Nanobody variants against a Vibrio cupin domain-containing protein

Target sequence: MNLFYEADNHPWEYLGNGLKRKVVSLTKDLMAVHLCFDKGAVGAVYDHTVQEQIGYVVKGSFEVEVDGNKQILNAGDAFMAHRHLEKGAKSLEHDSVLLDLVNPH

Starting nanobody sequence: EVQLVESGGGLVQPGGSLRLSCAASGGTSSGFVMGWFRQAPGKEREFVAAISSSSGYTAYADSVKGRFTISADNSKNTAYLQMNSLKPEDTAVYYCAKWRGTYTNDWGQGTLVTVSS

Structure prediction before any mutation:
């Protein structure tokens, strides 16, 4: 059981297309990741039919689309996406960071 | 493009063991999050296990804890599911999945596991 997350102990996983992540938590009910985006990078999948998600902007800014509704989110802002909603996030600044919490299904 | 190549299914008696493998043919060597779901006839797909190869985090469904062990070989981009003490209730098609970011999962074709005397 991983009670604490210390970021310097976790290597970056490079996802391609301007995205990298560190896995913060992985349990049967919760996956939490620290996502870092190049400017203009998109973390877009519009159909997570079995997942719920909260995305919290740690740093920088994003244009976020949930169910066709677009909004610019800055550090401290968040979005929620329920299963069956299409969603995506586009980084507007270099090294923008999203803390992303998802149900694995 | 990532393709997941699954292997290791089959027919086994109760109490037996099987080992599933899932190899990703694309992506990077920096790490992955992969796991298995299963679907029995007439039932909804359910989570079985997942691993983060870079952090070593593992997660298991309650129904398989203590019997199944997930592991990873990062150099081969491969996850393994060791299934011990198999029960008839474990009979299902097992699907390997890979998380690509937080928005996309890649899926294998499925591997049939049948536990029957």
């Amino acid at each position: 059981m991983n009670l604490f997350y210390e970021a310097d102990n976790h290597p970056w996983e490079y996802l391609g297309n301007g995205l990298k992540r560190k896995v913060v938590s992985l349990t049967k009910d919760l996956m939490a990741v620290h996502l870092c985006f190049d400017k203009g990078a998109v973390g877009a999948v519009y159909d997570h039919t079995v997942q719920e998600q909260i995305g919290y902007v740690v740093k920088g800014s994003f244009e976020v689309e949930v169910d066709g509704n677009k909004q610019i989110l800055n550090a401290g802002d968040a979005f929620m996406a329920h299963r069956h909603l299409e969603k995506g996030a586009k980084s507007l600044e270099h090294d923008s960071v999203l803390l992303d919490l998802v149900n694995p299904h | 493009e990532v393709q997941l190549v699954e292997s290791g299914g089959g027919l086994v008696q109760p109490g037996g063991s099987l080992r599933l493998s899932c190899a990703a043919s694309g992506g990077t060597s920096s790490g992955f999050v992969m796991g298995w779901f299963r679907q029995a006839p007439g039932k909804e797909r359910e989570f079985v296990a997942a691993i983060s190869s870079s952090s070593g985090y593992t997660a298991y469904a309650d129904s398989v804890k203590g019997r199944f062990t997930i592991s990873a070989d990062n150099s081969k981009n491969t996850a393994y599911l060791q299934m011990n003490s198999l029960k008839p209730e474990d009979t299902a098609v097992y699907y390997c999945a890979k998380w690509r970011g937080t928005y996309t999962n890649d899926w294998g074709q499925g591997t049939l596991v049948t536990v029957s005397s």

The site lies mostly on the strands of the cupin protein, where the hydrophobic target residues V23, L26, M31, V33 and V102 are joined by the charged target residues E13, R21 and D100. At the start, the binder's CDR1 meets target E13, Y14 and R21, CDR2 follows target V23 to T27, and CDR3 reaches target M31, Q53 and D100. The framework rests against target K28 and H105.

All structures and binding outcomes here are computed predictions, not measurements. Numbering is sequential along each chain and follows no antibody scheme. Residues belong to the binder unless labelled as the target's.

1. What T28->L, S30->L and V33->S in CDR1 do to predicted binding is weaken it greatly. Beforehand, S30 hydrogen-bonds to the backbone of target Y14, T28 grazes that residue, and V33 lies against target R21 and M31. The variant cannot be placed reliably, so loss of the serine's bond or the valine's packing is only a possible cause.

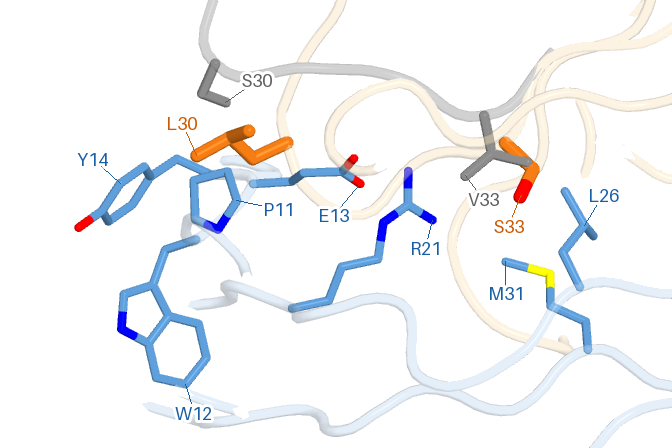
V33->S and S30->L overlaid on the earlier pose near target E13, Y14, R21 and M31, with old side chains gray, new ones orange and target residues blue. The close-ups each come from a single predicted structure, whose polar contacts are dashed; a bond that most other predictions lack is treated as absent in the text.

2. The modelled interface after Y57->F, G101->D, T104->P and N105->L is plausibly about as stable as before. In CDR2, F57 keeps most of the tyrosine's packing but, lacking the hydroxyl, loses hydrogen bonds to target H10 and V24. In CDR3, the D101 backbone bonds to target R21, L105 meets target Y46, and P104 makes no lasting contact. Gains may offset losses, and the starting design is kept.

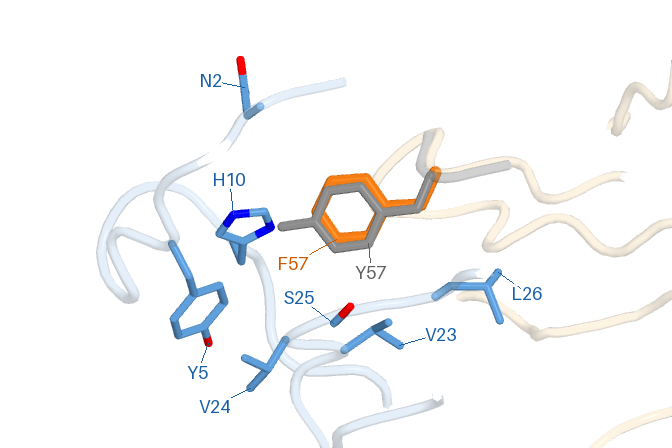
Y57->F beside target H10, V23, V24 and L26.

3. Consider G31->S in CDR1 with W99->Y and T102->A in CDR3. Relative to the starting design, predicted affinity is raised. S31 and the F32 backbone gain hydrogen bonds to target E13, while Y99 stays against target M31 and adds a backbone bond to target R21. A102 sits among target M31, V33 and V102, which probably suit its small nonpolar side chain, and Y103 takes over the bond to target D100. Although S30, S54 and Y57 lose hydrogen bonds, all three mutations are carried forward.

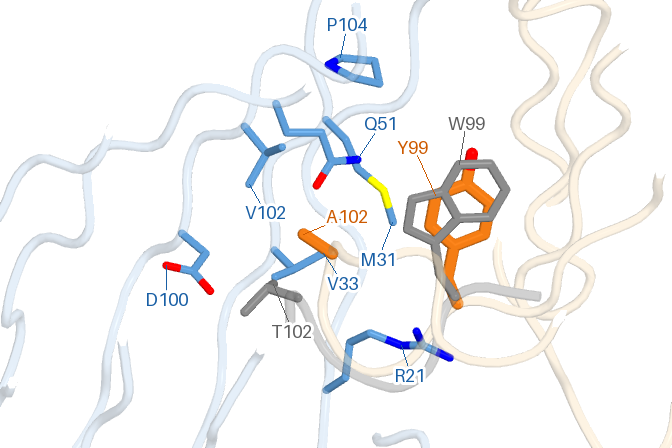
T102->A and W99->Y with target R21, M31, V33, D100 and V102.

4. What S29->D, S55->K, G101->A and Y103->F do to computed binding is weaken it sharply. Without a hydroxyl, F103 loses the bonds to target Q53 and D100 and moves toward target F79 and K87. A101 loses the glycine's backbone bond to target R21. New contacts from D29 to target L15 and from K55 to target N9 and H10 apparently cannot compensate.

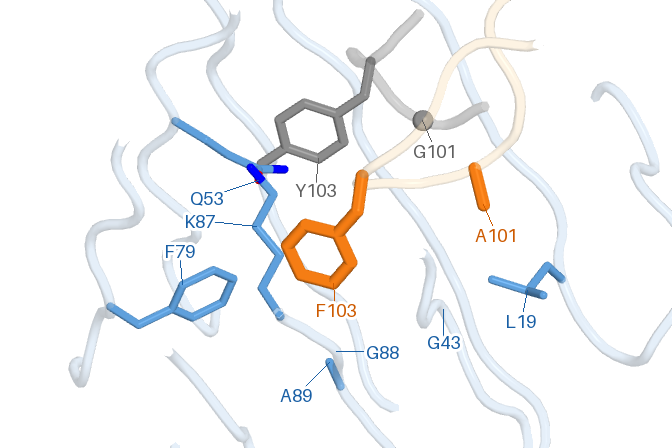
Y103->F and G101->A near target L19, Q53, F79 and K87, with the old binder overlaid on the new pose.

5. The predicted interface after S29->H, A50->L and R100->W is plausibly far less stable. In the best design so far, R100 bonds to the backbone of target L15 and G16, A50 contacts target L26, and S29 is peripheral. No dependable pose emerges, but tryptophan may fail to replace the arginine's bonds, and leucine may crowd the CDR2 contact.

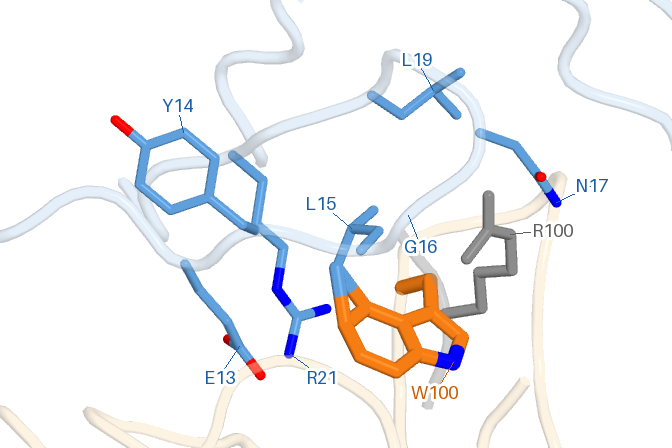
R100->W beside target L15, G16 and N17.

6. Consider F32->S, S54->F, Y57->F and A59->V. Relative to the best design so far, expected affinity is much lower. The mutations affect the F32 backbone bond and marginal S54 contact at target E13, along with Y57 and A59 packing at target L26. The new pose is uncertain. Since variant 2 tolerates F57, the other mutations are likelier causes.

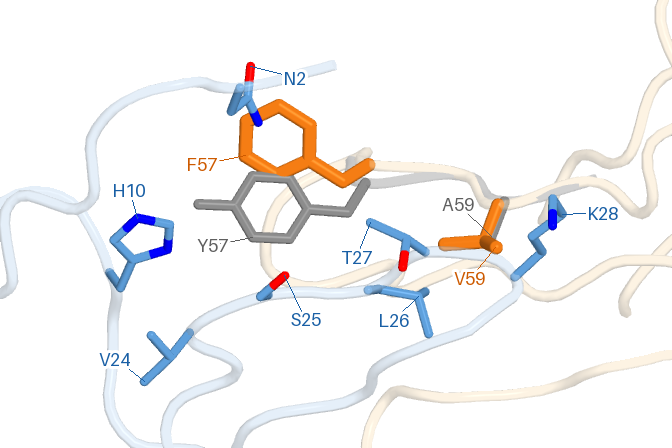
Y57->F and A59->V overlaid on the earlier pose near target S25, L26 and T27.

7. What S29->F, S31->G, G101->D and A102->T do to modelled binding is weaken it severely. The pose shifts, G31 loses the bond to target E13, D101 loses the bond to target R21, and T102 leaves the hydrophobic patch. F29 finds no lasting partner. Reversing part of variant 3 probably contributes, although neither reversal is tested alone.

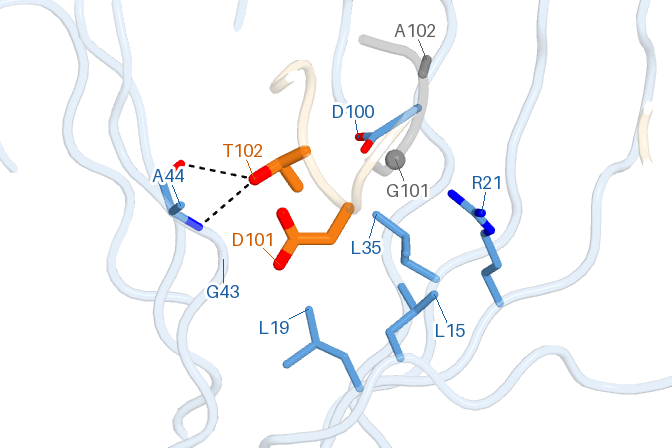
A102->T and G101->D near target L19, R21, A44 and D100, with the old binder overlaid on the new pose.

8. The computed interface after S29->T, Y57->K and Y103->L is plausibly much less stable. S29 makes little contact, but Y57 covers target V23, S25 and L26, and Y103 bonds to target Q53 and D100. Leucine cannot make those side-chain bonds, and lysine brings charge to a largely nonpolar contact. Either could matter, but there is no reliable pose to confirm it.

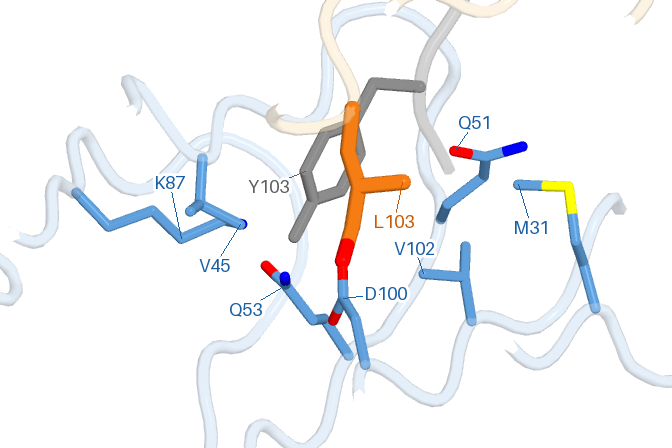
Y103->L with target Q53, D100 and V102.

9. Consider S55->T, Y99->L and R100->N. Predicted affinity falls far below that of the best design so far. L99 only grazes target R21 and M31, and N100 loses the bonds to target L15 and G16, suggesting that the shorter side chains lack the necessary reach. The CDR1 bonds to target E13 also disappear, while position 55 remains marginal.

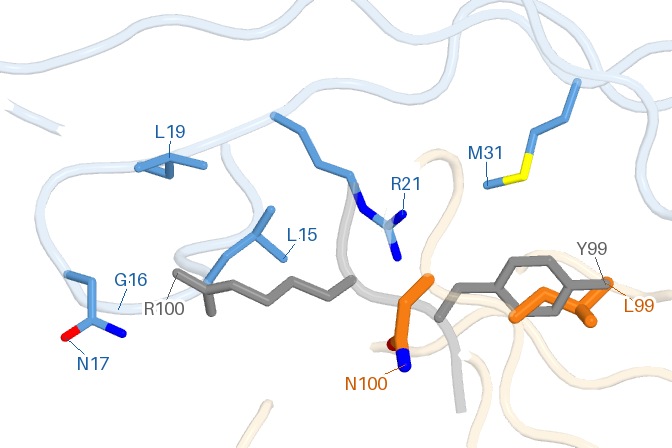
R100->N and Y99->L with target L15, G16, R21 and M31.

10. What S31->Q, Y57->R and Y99->I do to expected binding is weaken it greatly. The replaced residues contact target E13, L26 and M31, respectively, and their successors cannot be placed with confidence. The result echoes variants 8 and 9, hinting that positive charge at 57 or an aliphatic side chain at 99 fits poorly.

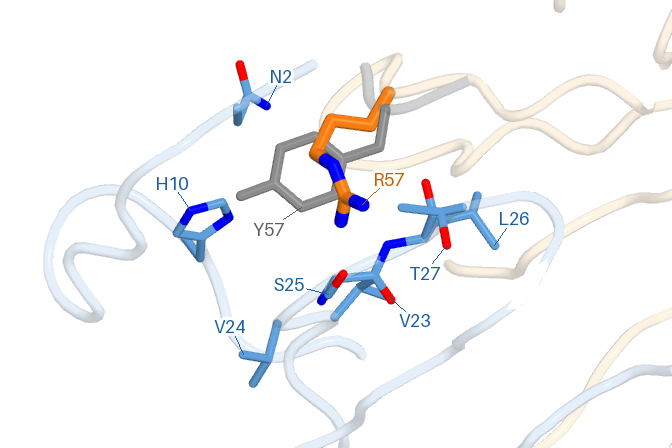
Y57->R overlaid on the earlier pose near target N2, V23, S25 and L26.

11. The modelled interface after S29->G, S54->G and R100->D is plausibly less stable. Both serines make little contact, whereas position 100 exchanges its bonds to target L15 and G16 for a backbone bond to target Y46. The pose shifts, breaking the bonds from F32 to target E13 and from G101 to target R21. The short acidic side chain may leave CDR3 poorly anchored.

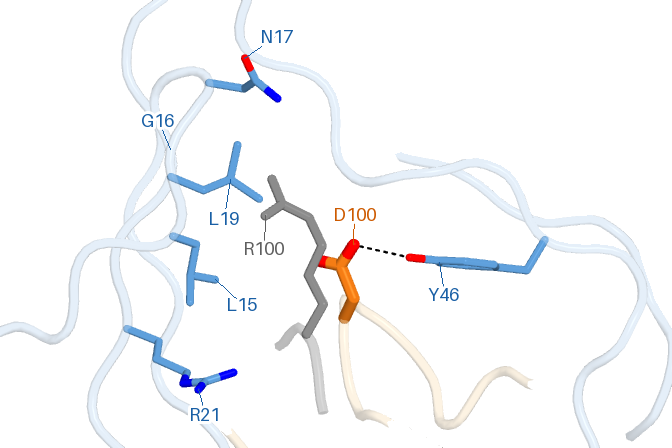
R100->D with target L15, G16, R21 and Y46.

12. Consider F32->Y, V33->I and Y99->W. Relative to the best design so far, computed affinity is sharply lowered. I33 adds contact with target V23, and S54 regains its bond to target E13. However, positions 31 and 32 lose their bonds to target E13, W99 loses the bond to target R21, and R100 releases target L15. Even conservative additions of bulk may unseat these loops.

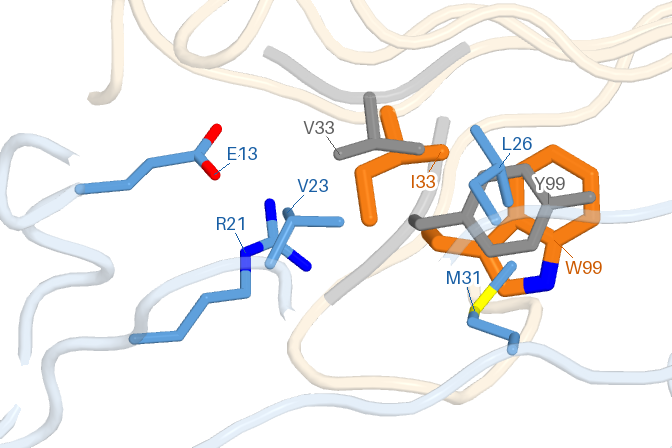
V33->I and Y99->W with target E13, R21, V23 and M31.

13. What Y99->D, G101->F and Y103->N do to predicted binding is weaken it drastically. These CDR3 mutations remove the rings lying against target M31 and V102 and enlarge a glycine whose backbone bonds to target R21. Lost packing and crowding are both reasonable explanations, though the variant has no trustworthy pose.

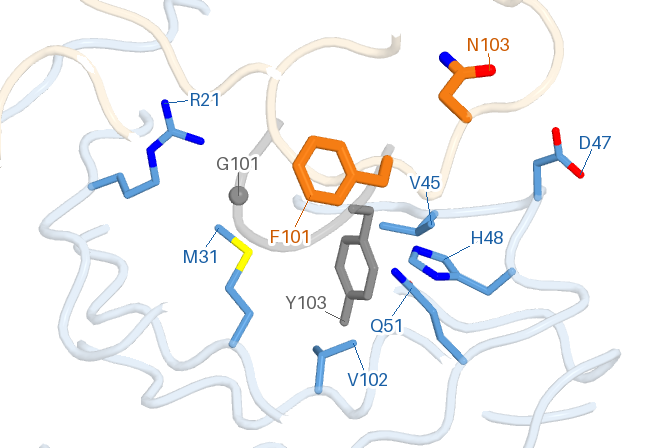
Y103->N and G101->F overlaid on the earlier pose near target R21, H48 and V102.

14. The computed interface after S31->T, S55->R, Y57->L and T58->F is plausibly more stable. Where S55 only skims target H10, R55 lies against target H10 and V23 and bonds to the backbone of target V23 and V24. Arginine's length and hydrogen-bond donors seem suited to this strand, and the smaller L57, still touching target L26, may give it room. T31 retains the bond to target E13, and F58 remains marginal. T28 gains a bond to the backbone of target Y14, while Y103 loses its bond to target D100. All four mutations are carried forward.

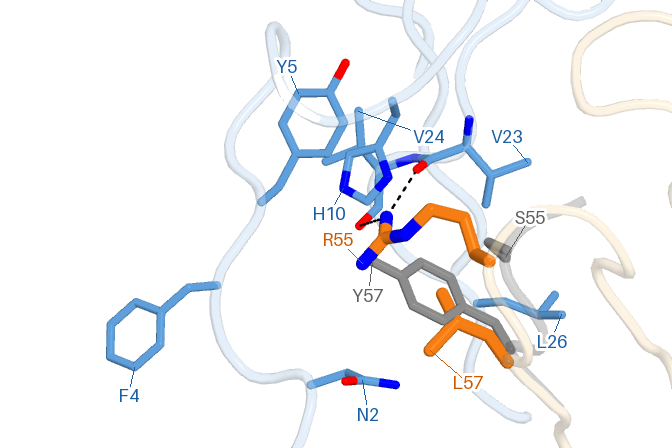
Y57->L and S55->R with target H10, V23, V24 and L26.

15. Consider V33->W, R55->W and F58->L. Against the new best design so far, predicted affinity is greatly lowered. No reliable pose is found. Tryptophan may be too large for the place V33 fills against target R21 and M31, and it probably cannot reproduce the R55 bonds to the target backbone. F58 has little contact to lose.

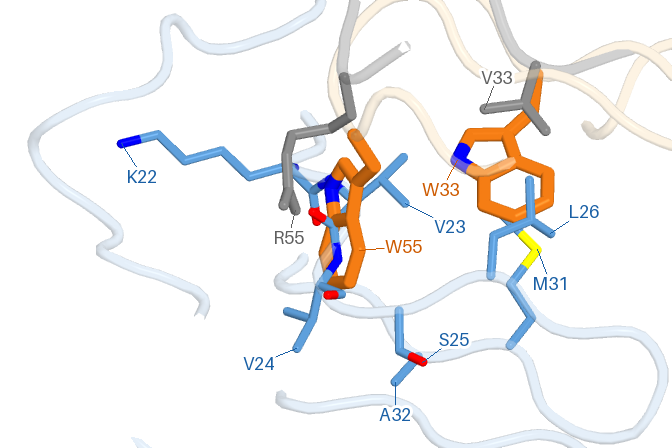
R55->W and V33->W overlaid on the earlier pose near target V23, V24, L26 and M31.

16. The modelled interface after T28->H, I51->M and L57->V is plausibly far less stable. Beforehand, T28 bonds to the backbone of target Y14, and L57 rests on target L26, which I51 only brushes. Histidine may break that bond and valine may be too short, but with the pose unresolved, the contacts do not fully explain so large a loss.

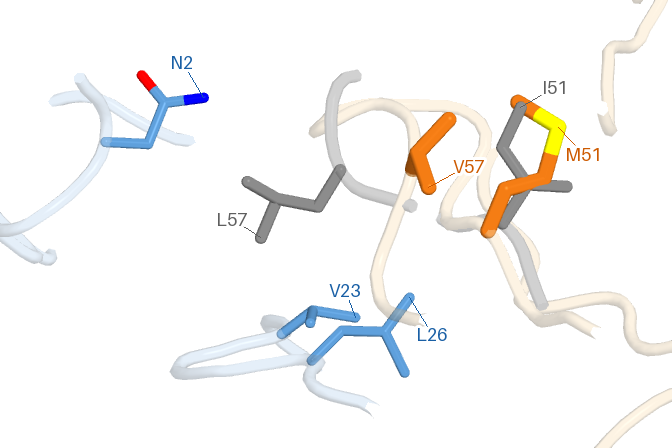
L57->V and I51->M overlaid on the earlier pose near target N2, V23 and L26.

The best design overall is variant 14, which is predicted to bind far better than the start. It carries G31->T, S55->R, Y57->L, T58->F, W99->Y and T102->A.

Final sequence: EVQLVESGGGLVQPGGSLRLSCAASGGTSSTFVMGWFRQAPGKEREFVAAISSSRGLFAYADSVKGRFTISADNSKNTAYLQMNSLKPEDTAVYYCAKYRGAYTNDWGQGTLVTVSS

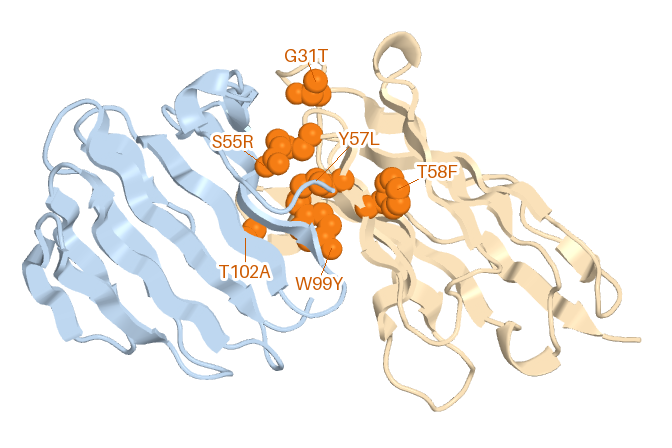
The final complex, with the target pale blue, the binder pale orange and side chains that differ from the start as orange spheres.

The predictions favor a binder that combines compact hydrophobic packing with hydrogen bonds to target E13, target R21 and the target backbone. Because the mutations come in groups, each positional preference is an inference. In CDR1, they favor a small hydroxyl side chain at 31 for target E13, with T28 and V33 retained. In CDR2, they favor arginine at 55 for the backbone of target V23 and V24, and an uncharged leucine or aromatic at 57, joining A50 and A59 on target L26. In CDR3, they favor Y99 on target M31, R100 at target L15 and G16, glycine at 101, a small nonpolar residue at 102 and tyrosine at 103. The unmutated framework adds packing against target H105 and a salt bridge from D62 to target K28.

The predictions disfavor variants that add bulk at 33 or 50, put positive charge at 57, or replace Y99, R100 or Y103.